# Weighing mutations in an antibody Fv against disulfide oxidoreductase

The target is disulfide oxidoreductase: MELTVYGAEAVCASCVQAPPSKATAEWLEAALLRKFGKSVTVRYVDVNKPATDEDRYYCGKILEDAYFYPLVVAGNEVLGEGFISLKPVVQYYTRQGLIPLEQKTDTP

The starting Fv, numbered sequentially along each chain: VH: QVQLQQSGPRLVRPSQTLSLTCAISGDSVDTTLIPWSWIRQSPSRGLEWLGRTYKLLRVYNDYAVSVKSRITVNPDTSRNQFTLQLNSVTPEDTALYYCARAAEGDYPYAQSLAYWGQGTLVTVSS VL: QSALTQPASVSGSPGQSITISCTGTSSDVGGLAFVSWYQQHPDKAPKVLLYEASKRPSGVSSRFSGSKSGNTASLTISGLQAEDQADYHCSSYAYGDFAVFGGGTKLTVL

The predicted pose of the binder on its target:
């Protein structure tokens, strides 16, 4: 199963607290590896370098300001934009039938 | 139970490098998704976040703008610790230095510092 | 000067409620809800009281509550007790610095 992160090198100066898009993609990949193992791959797409028709659609939407980057998509469903939470992504893959590996969260 | 134990010199001369160590027990510095930070506190500036190290697919570092040109934070997996190096110190770098571990959460951009070391007072003076 | 503005001191009597403010900008406090509050007793390291503006870690009394509106976060301590006498620090995620702090507030319990 594949999750795509659309983003750009430059961080929007007016976007509040948005981390770099590529770091977001690597964070998602590391987090999903811990949660589900190797069942999910993460693909990063620069908004100026779409490769597929789906990429051209979402990169176009970002360039039109209809979505904020980083934009997270799987199965033609937007799972997050701008600030990315892991929860919607985990919920999506659980609905797709993936079984989470048991892990303890560390809360103070 | 996560615990952080600091060590390092308490007196550093101007222009030298301040070096501190934070030893970790109850966790690994190599645990993914967990930032390990250095913070300092002085009467004139209060608490200041200095920088962090964390592992995703590889090791990343983020540094505060005010010290970015002089700071290095390194993990040491073999000793299960992380270090602070602050180059070219001046008396303005005199402060109580803390190491801290962030809580793991759904959103690594938000950093709550859940575990703190005991603090090391470093004086920069001739 | 600290990046976030807090009152230098506040005071209250046992049993009262007090509120400590933390004001920043749209680039930190006014953004998403990533504000934390820390309690610091003399000669001790800070201890996290609240994260994500209003959430309490396990083991933190429900007397501590938080909110955020616009560019200002607030910590409210209800049922004030002598042990609440301490310094209180806010922090926020900020672009470029990841954690910026307020100047701290000294709470005196009379």
């Amino acid at each position: 199963m594949e999750l795509t992160v659309y983003g750009a090198e430059a961080v929007c100066a007016s976007c509040v607290q948005a981390p770099p898009s590529k770091a977001t993609a690597e964070w998602l990949e590391a987090a999903l590896l811990r949660k589900f193992g190797k069942s999910v791959t993460v693909r990063y797409v620069d908004v100026n370098k779409p490769a597929t028709d789906e990429d051209r659609y979402y990169c176009g939407k970002i360039l039109e300001d209809a979505y904020f980057y980083p934009l997270v998509v799987a199965g033609n469903e937007v799972l997050g934009e701008g600030f990315i939470s892991l929860k919607p992504v985990v919920q999506y893959y659980t609905r797709q039938g993936l079984i989470p590996l048991e892990q303890k969260t560390d809360t103070p | 139970q996560v615990q952080l134990q600091q060590s390092g010199p308490r007196l550093v001369r101007p222009s030298q490098t301040l070096s501190l160590t934070c030893a970790i027990s109850g966790d690994s510095v190599d645990t993914t998704l967990i930032p390990w930070s250095w913070i300092r506190q002085s009467p004139s500036r209060g608490l200041e976040w200095l920088g962090r190290t964390y592992k995703l697919l590889r090791v990343y570092n983020d540094y505060a703008v005010s010290v970015k040109s002089r700071i290095t934070v390194n993990p040491d997996t073999s000793r299960n610790q992380f270090t602070l190096q602050l180059n070219s110190v001046t008396p303005e770098d005199t402060a109580l230095y803390y190491c801290a571990r962030a809580a793991e959460g759904d959103y690594p951009y938000a950093q709550s510092l859940a575990y703190w070391g005991q603090g090391t007072l470093v004086t920069v003076s001739s | 000067q600290s990046a976030l503005t807090q009152p230098a001191s506040v005071s209250g009597s046992p049993g009262q409620s007090i509120t400590i403010s933390c004001t920043g900008t749209s680039s930190d406090v006014g953004g998403l809800a990533f504000v934390s509050w820390y309690q610091q007793h003399p000669d001790k390291a800070p201890k996290v009281l609240l994260y994500e503006a209003s959430k309490r870690p396990s083991g933190v009394s429900s007397r501590f509550s938080g909110s955020k509106s616009g560019n200002t976060a607030s910590l409210t301590i209800s049922g004030l007790q002598a042990e609440d006498q301490a310094d209180y620090h806010c922090s926020s995620y900020a672009y470029g610095d990841f954690a910026v702090f307020g100047g701290g507030t000294k709470l005196t319990v009379l």

All structures and outcomes here are computed predictions, and none has been measured in an experiment.

## VH Y60K

How is VH Y60K expected to bind compared with the starting design, our first template? Likely better.

In CDR-H2, VH Tyr60 lies against Glu26 on a target helix and hydrogen-bonds to it. Lysine forms a salt bridge there instead, while VH Arg58 loses its own bridge to that glutamate. Elsewhere, VH Leu56 gains contact with target Ala30, and VL Phe34 with target Phe83. A positive charge suits an acidic neighbour, but the added nonpolar contact could also explain the gain. This candidate becomes the template.

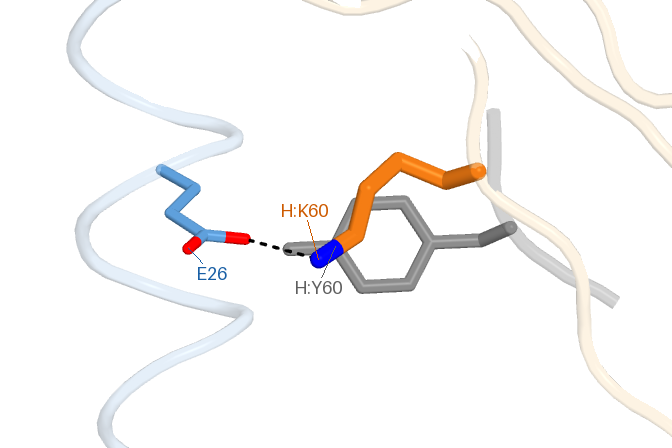
VH Y60K beside target Glu26, with the old side chain in gray, the new one in orange and the target residue in blue. Here and below, any dashes link polar atoms that lie close in one sampled model; a bond that most other predictions lack is treated as absent in the text.

## VH E104Q

Does VH E104Q enhance binding? No, predicted binding is diminished.

VH Glu104, in CDR-H3, forms a salt bridge with target Arg34 and a backbone hydrogen bond to target Asp106. Glutamine keeps the hydrogen bond but loses the bridge. Since the side chains are similar in size, the negative charge is probably what matters. The template keeps glutamate.

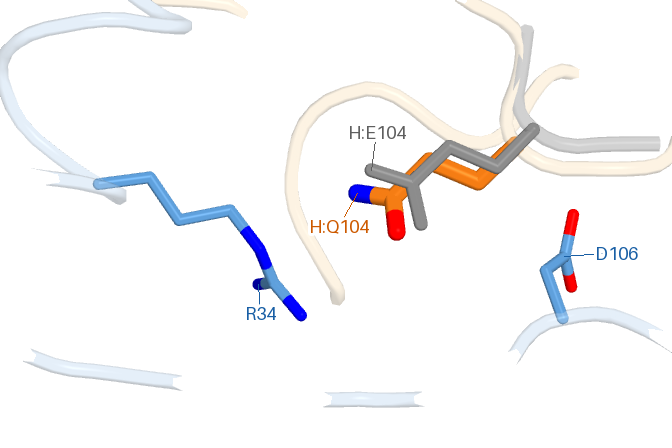
VH E104Q with target Arg34 and Asp106.

## VH R101N

Is there any binding penalty from VH R101N? Yes, a penalty is predicted.

At the base of CDR-H3, VH Arg101 forms a salt bridge with Asp106 in a target loop. Asparagine, shorter and neutral, makes no lasting contact with the target. VH Pro108 newly touches target Pro19, but that apparently cannot replace the charge pair. Arginine stays.

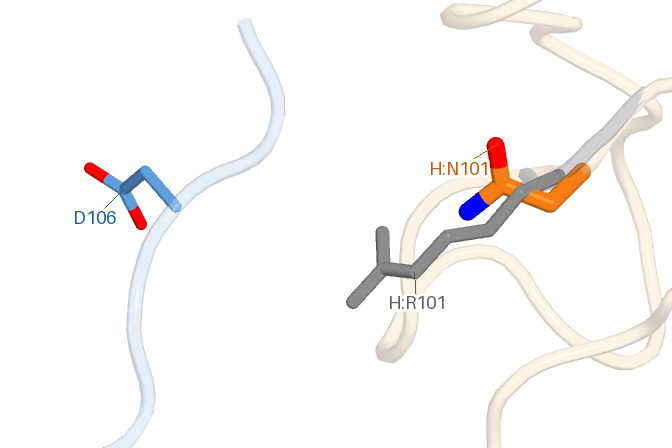
VH R101N with target Asp106.

## VH Y54I

What should we expect of VH Y54I relative to the template? Predicted binding improves.

Neither tyrosine nor isoleucine at this CDR-H2 position touches the target consistently, and the contacts do not explain the gain. The salt bridge from VH Lys60 to target Glu26 even disappears, a reason not to give that bridge too much credit. The template now carries VH Y54I+Y60K.

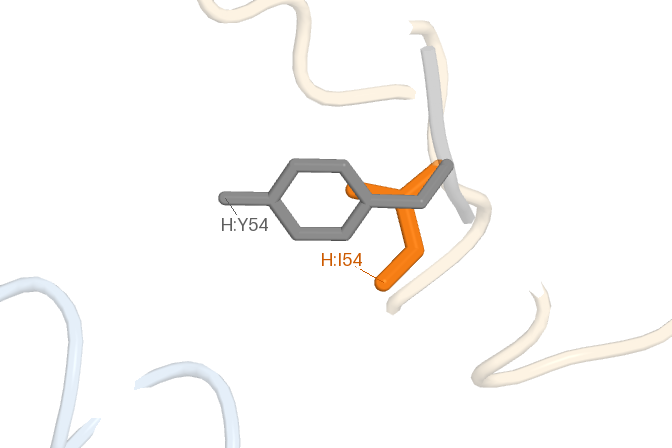
VH Y54I, with no target residue near enough to draw.

## VL D28Y

Does the VL D28Y candidate bind more tightly? No, modelled binding is essentially unaltered.

VL Asp28, in CDR-L1, has no regular partner on the target, and tyrosine only grazes target Gln17. Elsewhere, VH Tyr109 meets target Thr24 and hydrogen-bonds to it, and VL Tyr93 settles against target Phe83, but VH Glu104 loses its backbone hydrogen bond to target Asp106. These shifts may offset one another. The mutation is not kept.

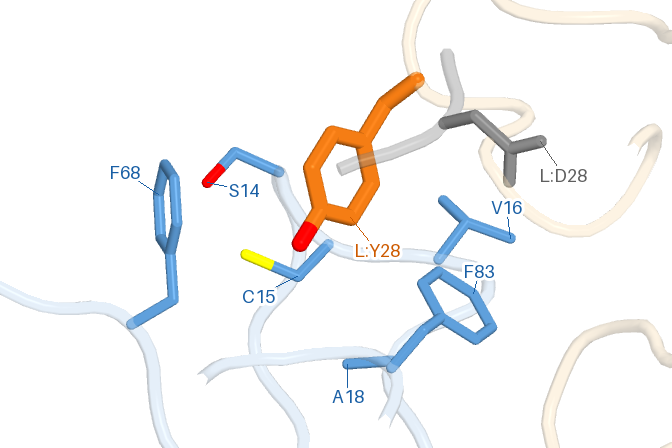
VL D28Y with target Ser14, Cys15, Val16, Ala18, Phe68 and Phe83.

## VH Y109W

Does VH Y109W cost any affinity? None is lost in the prediction, and none is gained.

VH Tyr109, in CDR-H3, rests against the target loop residues Pro19 and Phe83. Tryptophan keeps target Pro19 but trades Phe83 for Ala23, and VH Thr32 loses a hydrogen bond to target Arg34. The site seems to accept a larger ring without rewarding it, so the template is unchanged.

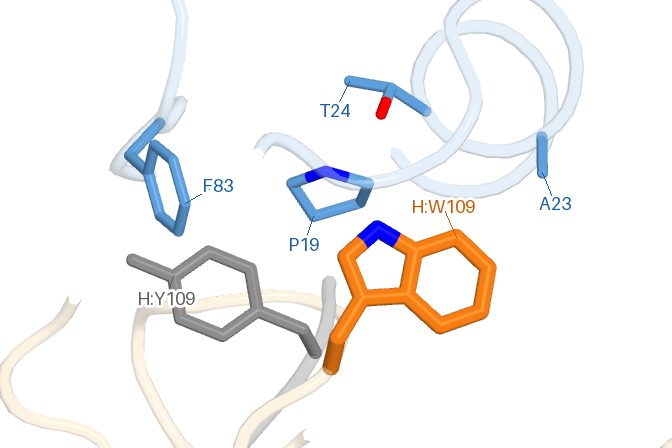
VH Y109W with target Pro19, Ala23, Thr24 and Phe83.

## VH L57N

How does VH L57N compare with the template? Binding is expected to be greatly impaired.

VH Leu57, in CDR-H2, leans on Glu29 of the target helix. With asparagine, the complex cannot be modelled reliably, so its new contacts are unknown. A short polar side chain may be a poor substitute for leucine's nonpolar surface, though no dependable structure confirms this. Leucine remains.

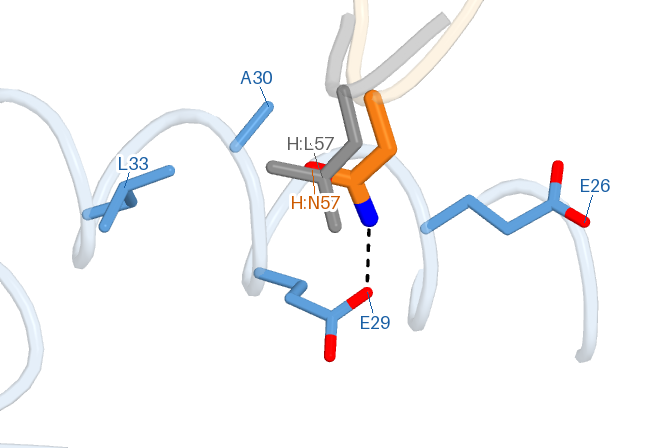
VH L57N with target Glu26, Glu29, Ala30 and Leu33.

## VL Y95N

Is binding strengthened by VL Y95N? No, it is computed to be about the same.

In CDR-L3, VL Tyr95 lies against Val11 and Pro20 in the target's loops. Asparagine gives up these contacts and finds no stable replacement. The ring therefore appears to contribute little, a reminder that a residue can touch the target and still be dispensable. The template stays as it is.

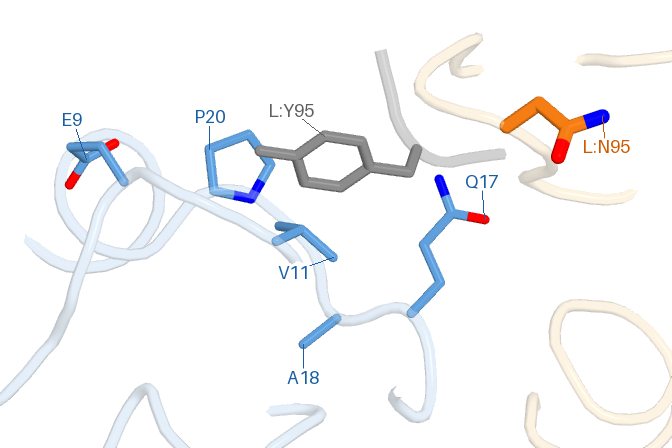
VL Y95N with target Glu9, Val11, Gln17, Ala18 and Pro20.

## VL S26V

Any penalty for VL S26V? None is predicted, and no bonus either.

VL Ser26, in CDR-L1, just brushes target Gln17, whereas valine sits against target Cys15. A small hydrophobic side chain is a reasonable partner for cysteine, but this contact may be too peripheral to matter. It is not carried forward.

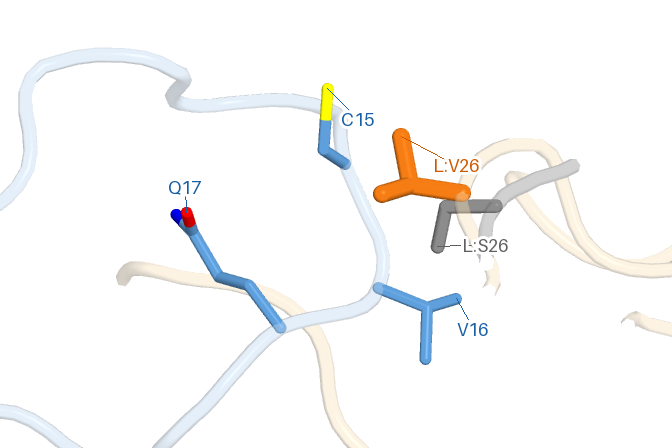
VL S26V with target Cys15, Val16 and Gln17.

## VL P57H

Where does VL P57H stand against the template? Its expected binding is comparable.

VL Pro57, in CDR-L2, nestles against target Pro108. Histidine preserves that contact and adds a hydrogen bond to the same residue's backbone. However, VH Thr32 loses its hydrogen bond to target Arg34, and VL Tyr93 parts from target Pro19. The changes may cancel, and a new hydrogen bond often gains little when it replaces one to water. Proline is retained.

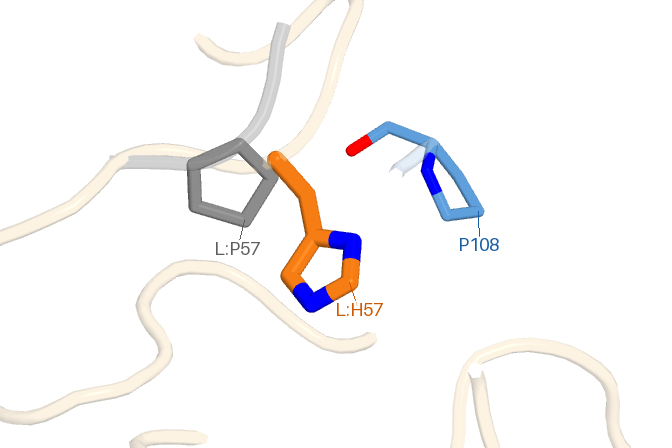
VL P57H with target Pro108.

## VH Y107W

Does VH Y107W improve the hold on the target? No, predicted binding weakens.

VH Tyr107, in CDR-H3, covers the target loop residues Ile84 and Ser85. Tryptophan instead contacts Trp27 on the target helix, which VH Leu33 and VH Leu56 both stop touching. The hydrogen bond from VH Thr32 to target Arg34 also goes, although VL Leu32 gains contact with target Pro19. The bulkier ring plausibly displaces its neighbours while abandoning its own patch. The template keeps tyrosine.

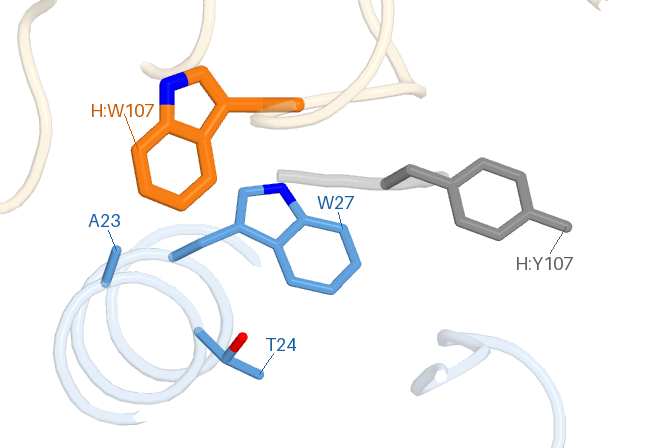
VH Y107W with target Ala23, Thr24 and Trp27, the old binder overlaid on the new pose.

## VH L57K

Does VH L57K carry a binding penalty? Yes, a large one is predicted.

Where VH Leu57 rests against target Glu29, lysine forms a salt bridge with it, and VL Tyr93 loses contact with target Pro19. The charge pair looks attractive, but stripping water from charged groups is costly. Since asparagine also fares badly here, the likeliest reading is that this position needs nonpolar bulk, even beside an acidic residue. Leucine stays in the template.

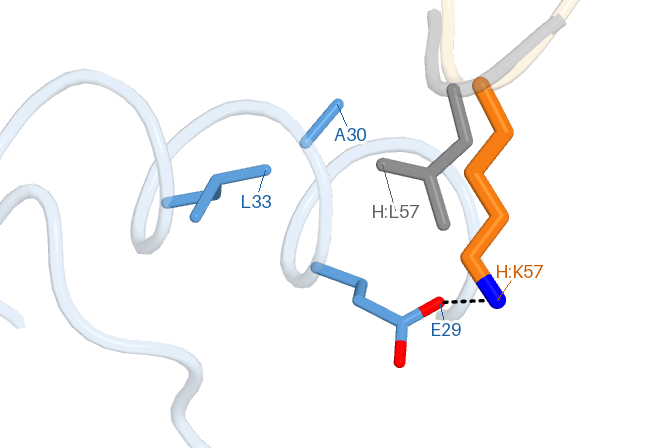
VH L57K with target Glu29, Ala30 and Leu33.

## VH P108F

What is the expected effect of VH P108F? Binding is likely improved over the template.

VH Pro108, in CDR-H3, touches target Trp27. Phenylalanine keeps that contact and reaches target Ala23, a helical turn away. VH Leu57 also gains target Ala30, VH Tyr109 hydrogen-bonds to target Thr24, and VL Tyr93 meets target Phe83, while VH Leu33 leaves target Trp27. The aromatic ring probably covers this hydrophobic face of the helix more fully than proline can. The mutation joins the template.

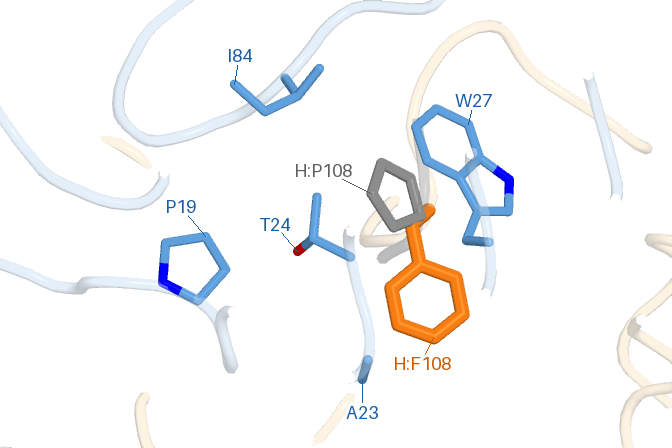
VH P108F with target Pro19, Ala23, Thr24, Trp27 and Ile84.

## VH Y109F

Is binding enhanced by VH Y109F? No, the prediction is essentially unchanged.

Removing the hydroxyl of VH Tyr109 removes its hydrogen bond to target Thr24, while the ring stays against target Pro19 and Phe83. Together with the tryptophan candidate, this suggests that an aromatic ring suffices here and the hydroxyl is optional. The mutation is not adopted.

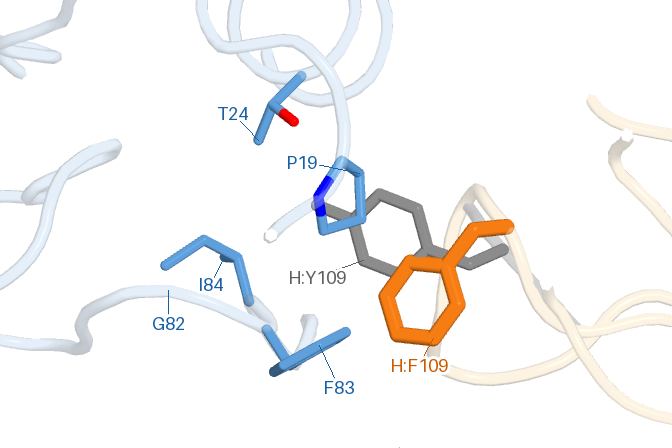
VH Y109F with target Pro19, Thr24, Gly82, Phe83 and Ile84.

## VH Y54I+Y60K+P108F

The best design overall carries VH Y54I+Y60K+P108F. It is predicted to bind far better than the starting Fv, and its interface is modelled with confidence.

Its sequence: VH: QVQLQQSGPRLVRPSQTLSLTCAISGDSVDTTLIPWSWIRQSPSRGLEWLGRTIKLLRVKNDYAVSVKSRITVNPDTSRNQFTLQLNSVTPEDTALYYCARAAEGDYFYAQSLAYWGQGTLVTVSS VL: QSALTQPASVSGSPGQSITISCTGTSSDVGGLAFVSWYQQHPDKAPKVLLYEASKRPSGVSSRFSGSKSGNTASLTISGLQAEDQADYHCSSYAYGDFAVFGGGTKLTVL

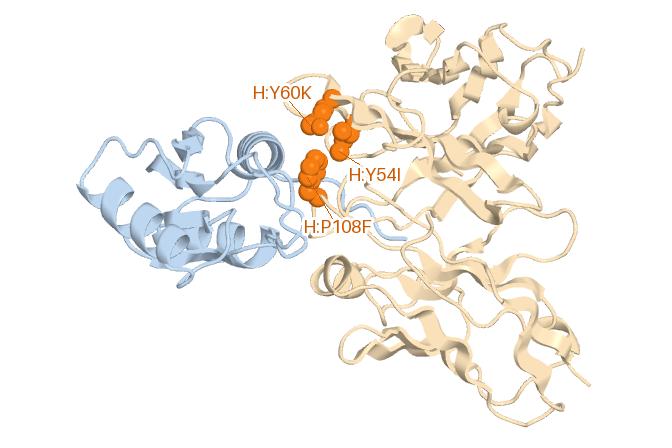
The whole final complex, with the target in pale blue, the binder in pale orange and the side chains of VH Y54I+Y60K+P108F as orange spheres.

## What this target wants from a binder

The predictions favor nonpolar cover along the target helix from Ala23 to Arg34, supplied by VH Leu33, Leu56, Leu57 and Phe108. They also favor keeping a negative charge at VH 104 for target Arg34 and a long, positive side chain at VH 101 for target Asp106. In CDR-H2, VH Ile54 and Lys60 are preferred to tyrosines, although neither contacts the target steadily in the final model.

Aromatic rings meet the target's loops. VH Tyr107 lies on target Ile84 and Ser85, while VH Tyr109, VL Phe34 and VL Tyr93 gather at target Phe83. Phenylalanine or tryptophan serves about as well at VH 109. Backbone hydrogen bonds also join VH Asp106 to target Leu86 and VL Ser58 to target Pro108, though no candidate tests them.

The predictions argue against asparagine or lysine at VH 57 above all, and also against tryptophan at VH 107 and neutral amides at VH 101 or 104. The extra light-chain contacts tried at VL 26, 28 and 57 bring no expected gain.